The target is a pentatricopeptide repeat-containing protein from Solanum: MEVESLKLFEQFQEIGLKPDKLTFPIVLKICGHCLMIGTGGSLHLMAVKSGFSSDLHVNNTLLRMYARFGLIRFARQLFDEMLERDIVSWSSMMAAYVHWSDT

The starting design is a three-helix minibinder of 74 residues: MSERERELVEEFLRETLRLYLEAKELGASEEAFYRALDEMDRIVEQSGLDPVEVAQAFAEAFQRFVEELEEEAQ

Predicted complex (target, then binder):
Amino acid sequence: MEVESLKLFEQFQEIGLKPDKLTFPIVLKICGHCLMIGTGGSLHLMAVKSGFSSDLHVNNTLLRMYARFGLIRFARQLFDEMLERDIVSWSSMMAAYVHWSDT
Amino acid sequence: MSERERELVEEFLRETLRLYLEAKELGASEEAFYRALDEMDRIVEQSGLDPVEVAQAFAEAFQRFVEELEEEAQ
């Protein structure tokens, strides 16, 4: 009975509410903390297909999600491809390197 | 995680979702919502509680929010 974040988004869409730049971060954070790697990747693709691949908050959440998974190369690739970066983007990458280098 | 700790975690997500609705439906600033999202990370990482249990409590509260929206749409 684990979290199924993709199903939550599908249910959200079925009632006529479209996922938006505010709701993706909620579900992505849940996936990241629960280490749901497959679901997180599917949500990343869904965010891209939904037109949110250049939204700074969505990207920062994806960055932190991949970092939580330990997929540092994916996190770095996303960081390098982001059109905008802010202090959260930079600090999230630095924290990811520190965390996983100390393990 | 105690039942009281779970209730507090779920209440925090409900407050976060209230801020979402204020931004989306009332034109309020998104800034408070994004700050609440950052605090979710701190709660999972720094509360001293099991991170997976905290995230599952967040997921359950989010699922309830979606269910409530479904009821209102009918």

The site is largely helical. The target offers nonpolar side chains, including Leu8, Phe12, Ile15, Leu22, Pro25, Ile26 and Ile30, along with a loop bearing Asp20 and Lys21 and a polar, basic patch of Lys29, His33, Arg64 and Arg68. All structures and binding outcomes here are computed, not measured. Each trial makes one mutation in the baseline, the best design so far.

The first trial makes F33V, in the binder's second helix, and the design ranks lower. Phe33 lies against the target's Leu22 and Ile26. Valine is also nonpolar but probably too short to reach both, although the mutant yields no reliable model in which to check.

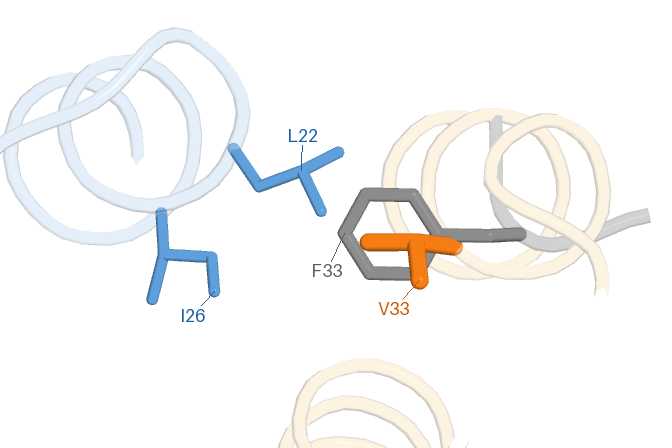
F33V beside the target's Leu22 and Ile26, with the old side chain gray, the new one orange and target residues blue. Throughout, dashed lines are the polar contacts of just the one model drawn; a bond that most other predictions lack is treated as absent in the text.

With Y34M, one position along, predicted affinity falls sharply. Tyr34 rests on the target's Leu22 and His57. The mutant cannot be placed with confidence, but a flexible methionine is plausibly a poor substitute for a broad, rigid ring.

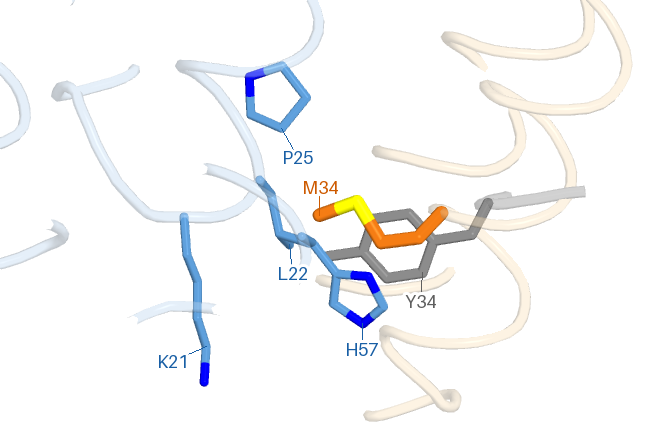
Y34M with the target's Lys21, Leu22, Pro25 and His57.

E45M, further along the second helix, is predicted to bind worse. Glu45 touches the target's His33 and forms salt bridges with Arg64 and Arg68. Neutral methionine cannot form such bridges, but its position is uncertain and the cause of the decline remains open.

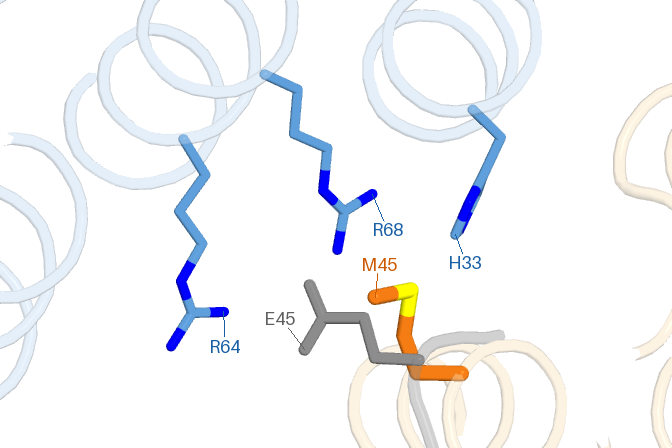
E45M with the target's His33, Arg64 and Arg68.

On making L37W, the modelled interface deteriorates greatly. Leu37, in the middle of the second helix, nestles among the target's Pro25, Ile26 and Lys29. No dependable pose emerges for tryptophan, whose double ring may be too large for the space.

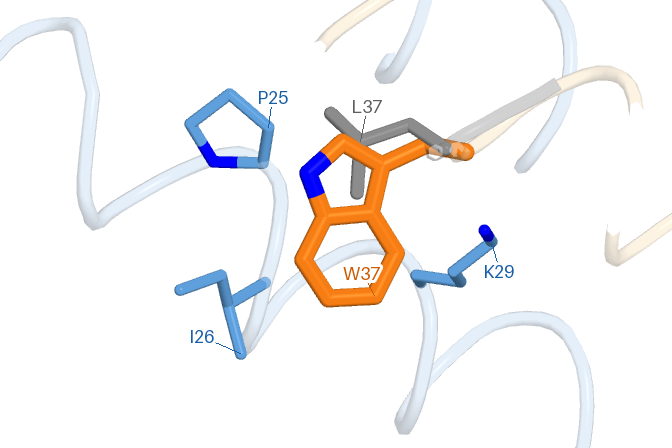
L37W with the target's Pro25, Ile26 and Lys29.

A59L, in the third helix, leaves the ranking about level. Ala59 touches the target's Val3 and Ile30, whereas leucine meets Glu4 and Leu8. Elsewhere the binder's Tyr34 gains a hydrogen bond to the backbone of the target's Lys21, while Glu45 leaves the target's His33. Gains and losses appear to cancel, and alanine stays.

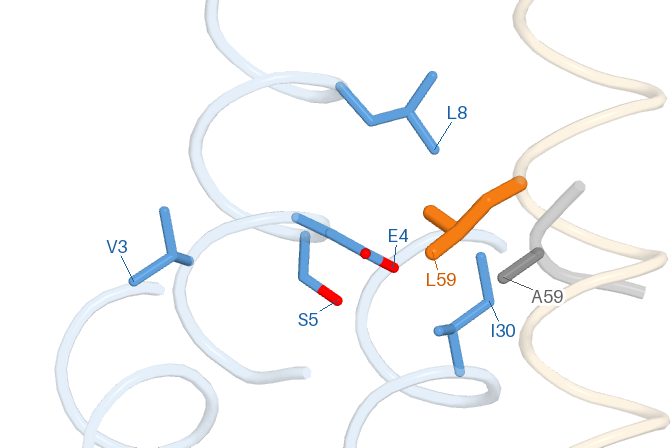
A59L with the target's Val3, Glu4, Leu8 and Ile30.

E45I ranks lower. Isoleucine removes the charge that pairs with the target's Arg64 and Arg68, and its branched side chain is less suited to a helix. Either could matter, but the model is too uncertain to say. The starting design remains the baseline.

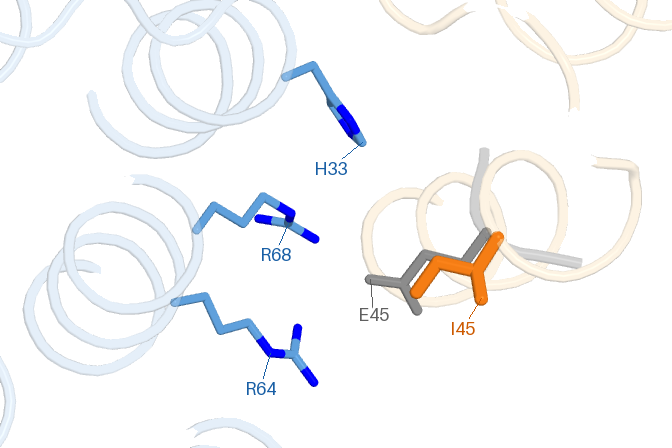
E45I with the target's His33, Arg64 and Arg68.

With F62L, in the third helix, predicted affinity rises. Phe62 contacts the target's Leu8, Ile26 and Val27, while leucine keeps Leu8 and reaches Gln11. The binder shifts: its Tyr20 meets the target's Leu17, its Met40 meets Lys29, and its Tyr34 hydrogen-bonds to the backbone of Lys21, though some other contacts lapse. A smaller nonpolar residue seems to let the helices settle more favorably. F62L enters the baseline.

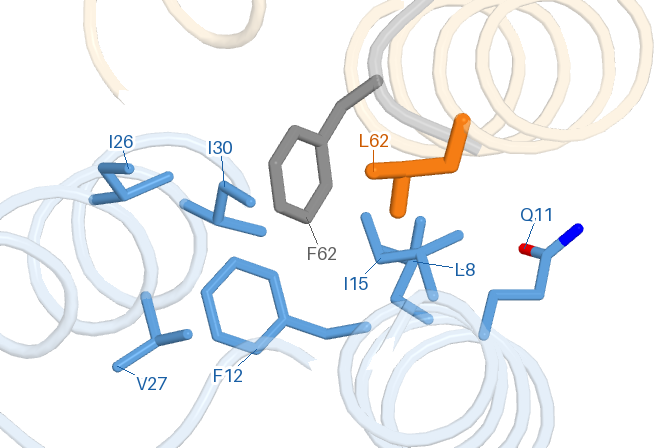
F62L with the target's Leu8, Gln11, Ile26 and Val27.

The modelled interface improves with A23V, in the first helix. Ala23 only grazes the target's Leu22, and valine sits firmly against it. The added methyl groups probably fill a small nonpolar gap, outweighing the loss of contacts by the binder's Met40 and Ala55. The mutation is carried forward.

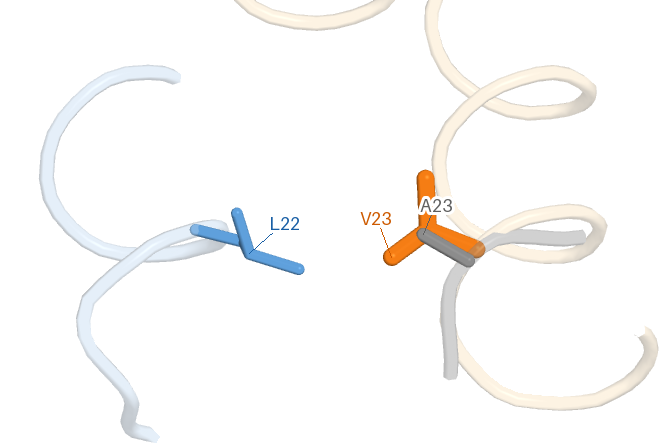
A23V with the target's Leu22.

V54K, early in the third helix, makes little difference to predicted affinity. Val54 touches the target's Cys34, and lysine lies along His33 instead. The pose moves, bringing the binder's Val9 and Glu10 to the target's Met36 but drawing Val23 off the target's Leu22. The exchange brings no clear benefit and is not kept.

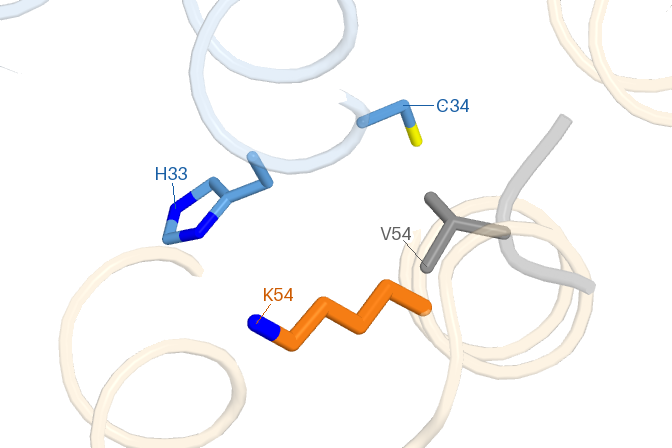
V54K with the target's His33 and Cys34.

F65L, in the third helix, is predicted to bind better. Both side chains contact the target's Ile15, and the differences lie elsewhere. In the first helix, the binder's Phe12, Leu13 and Leu17 now reach the target's Ile30, Phe12 and Ile15, respectively, while Tyr20 and Val54 give up contacts. Removing the bulky ring may allow this helix closer to the nonpolar surface. The baseline becomes A23V/F62L/F65L.

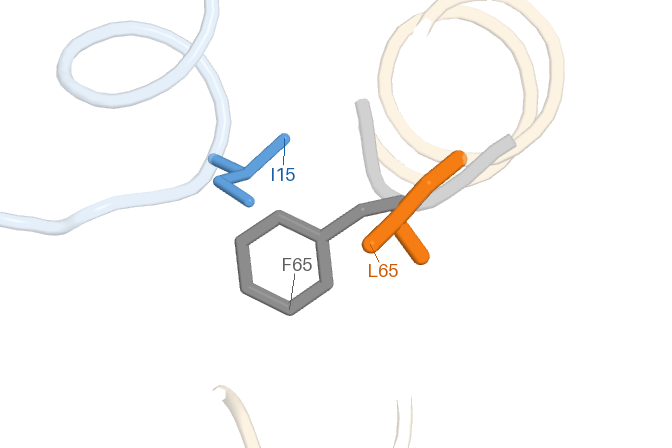
F65L with the target's Ile15, the old binder laid onto the new pose.

E45R ranks about the same as this baseline. The salt bridges to the target's Arg64 and Arg68 give way to a positive charge close to Arg64, and the binder's Asp41 also loses its bridge to Arg68. That this costs so little suggests these ion pairs are dispensable here, perhaps because water competes for them. Glutamate stays.

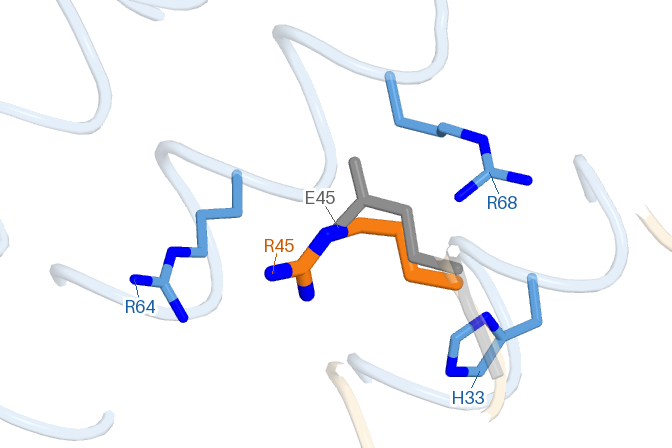
E45R with the target's His33, Arg64 and Arg68.

Predicted affinity holds steady with E45L. Leucine trades the salt bridges for contact with the target's His33 and Arg68, and the binder's Asp38 pairs with Arg64, possibly in compensation. Methionine and isoleucine were tried on the starting design, so their different outcome may reflect the background as much as the side chain. Leucine is not adopted.

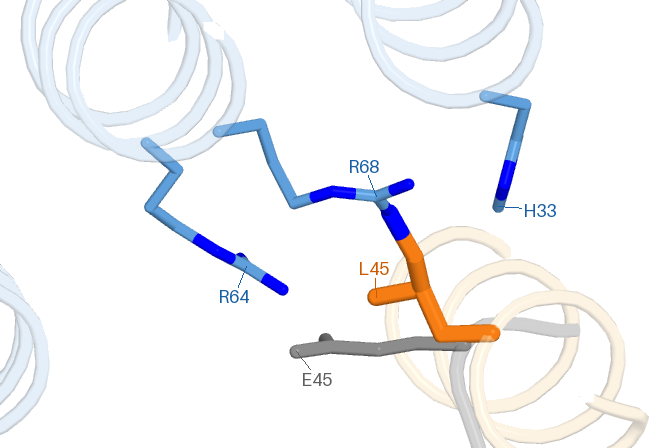
E45L with the target's His33, Arg64 and Arg68.

L69Q, near the end of the third helix, leaves the modelled interface about as good as before. Glutamine touches the target's Ile15 just as leucine does, so this contact apparently does not require a fully nonpolar residue. Other contacts reshuffle, and the baseline stands.

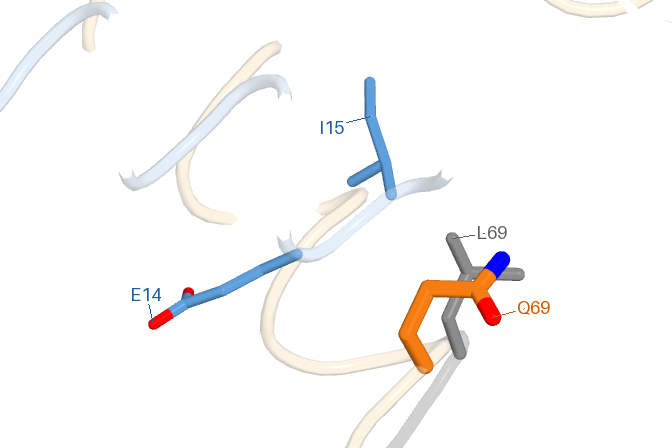
L69Q with the target's Glu14 and Ile15.

With L62K, predicted affinity falls. Leu62 now lies against the target's Gln11, Phe12 and Ile15. Lysine gains a salt bridge to Glu14 but loses Ile15, and the binder's Phe12 and Leu13 slip off the target's Ile30 and Phe12. The new ion pair seems not to repay the disturbed nonpolar packing.

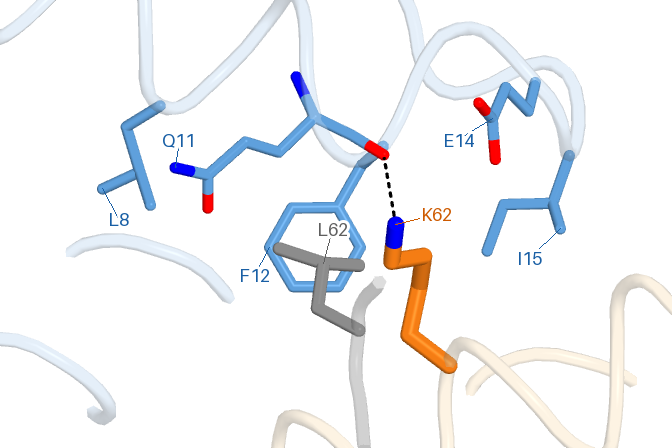
L62K with the target's Gln11, Phe12, Glu14 and Ile15.

E45K ranks far lower. Lysine gives up the bridges to the target's Arg64 and Arg68 and finds no lasting partner, while the binder's Phe12 and Leu17 lose the target's Ile30 and Ile15. Positive charge alone is an inadequate explanation, since arginine is tolerated on the same baseline. The local contacts do not account for so large a drop.

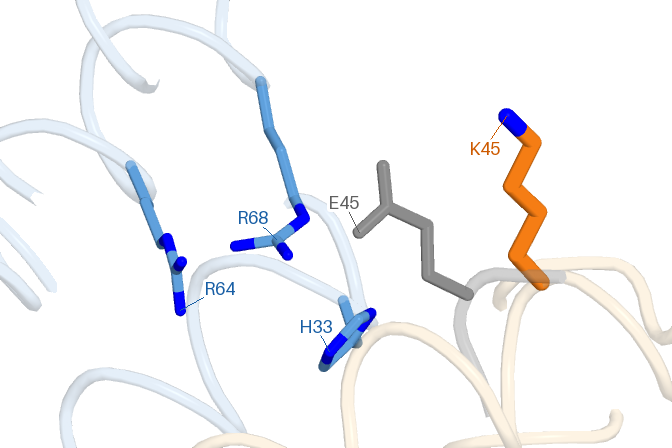
E45K with the target's His33, Arg64 and Arg68.

V23R is predicted to bind much worse. Valine's close contact with the target's Leu22 dwindles to a glancing one. The pose shifts, and the binder's Tyr20 loses its hydrogen bond to the backbone of the target's Lys18. A long, charged side chain appears ill suited to a gap that a small nonpolar one fills.

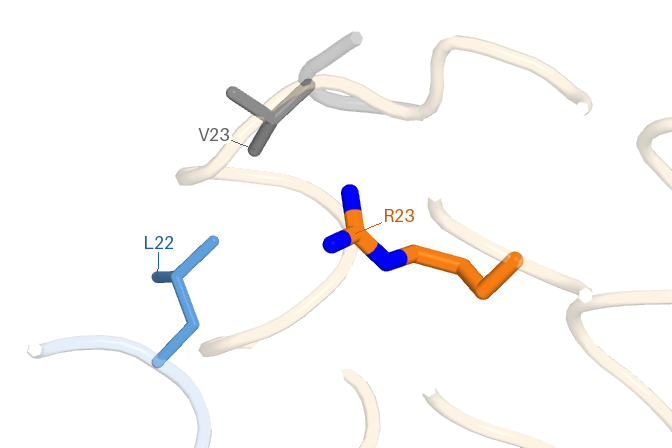
V23R with the target's Leu22, the old binder laid onto the new pose.

With L37F, predicted affinity falls steeply. Phenylalanine keeps leucine's contacts with the target's Ile26 and Lys29 but loses Pro25, and the binder's Phe12 and Leu62 part from the target's Ile30 and Ile15. Taken with the tryptophan result, this suggests a recess that accommodates leucine but not an aromatic ring.

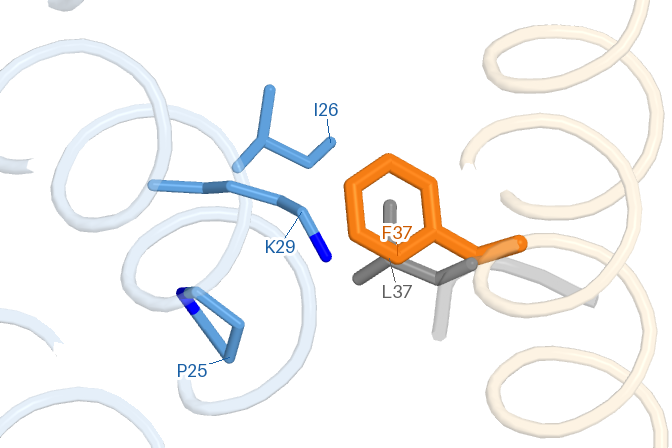
L37F with the target's Pro25, Ile26 and Lys29.

The modelled interface deteriorates markedly with Y20F, in the first helix. Tyr20 lies against the target's Leu17, Asp20 and Leu22, and hydrogen-bonds to Asp20 and the backbone of Lys18. Phenylalanine, lacking the hydroxyl, loses these bonds. It keeps Leu17 and Leu22 and adds Phe12, Thr23 and Ile26, but the binder's Phe12, Leu13 and Leu17 lose their earlier partners. The hydroxyl probably anchors the ring to the loop and helps position the whole helix.

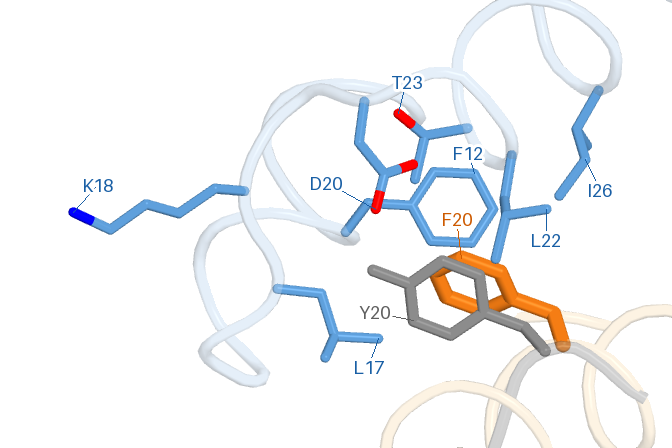
Y20F with the target's Phe12, Leu17, Lys18, Asp20, Leu22, Thr23 and Ile26.

The best design overall is A23V/F62L/F65L, which ranks far higher than the start and has a confidently predicted interface: MSERERELVEEFLRETLRLYLEVKELGASEEAFYRALDEMDRIVEQSGLDPVEVAQAFAEALQRLVEELEEEAQ

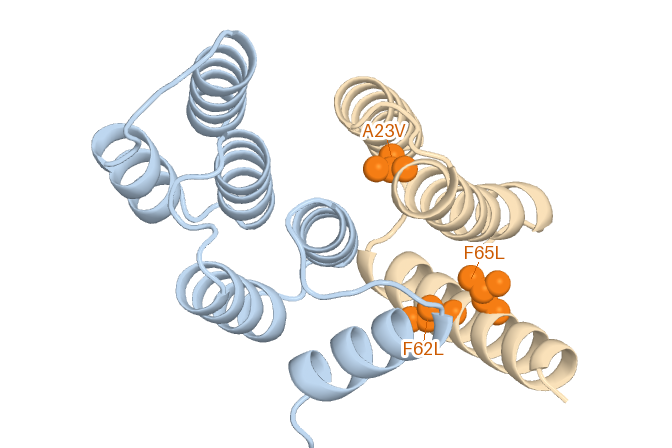
The final complex, with the target pale blue, the binder pale orange and the side chains that differ from the start as orange spheres.

For this target, the predictions favor closely fitted nonpolar side chains and a well-placed hydroxyl. The target's Leu22 is best surrounded by a small nonpolar residue such as valine at binder position 23 and by aromatic rings at 33 and 34, with tyrosine at 20 bonding to the adjoining loop. Leucine is preferred at binder position 37, against the target's Pro25, Ile26 and Lys29. It is also preferred to phenylalanine at 62 and 65, beside the target's Ile15, where less bulk appears to let the first helix engage.

Binder positions 54, 59 and 69 each tolerate the substitution tried. Glutamate at 45 complements the target's arginines and is never bettered, although leucine and arginine match it in the improved design. The predictions argue against aromatic bulk at 37, arginine at 23, lysine at 45 or 62, and removal of the rings at 33 and 34 or the hydroxyl at 20.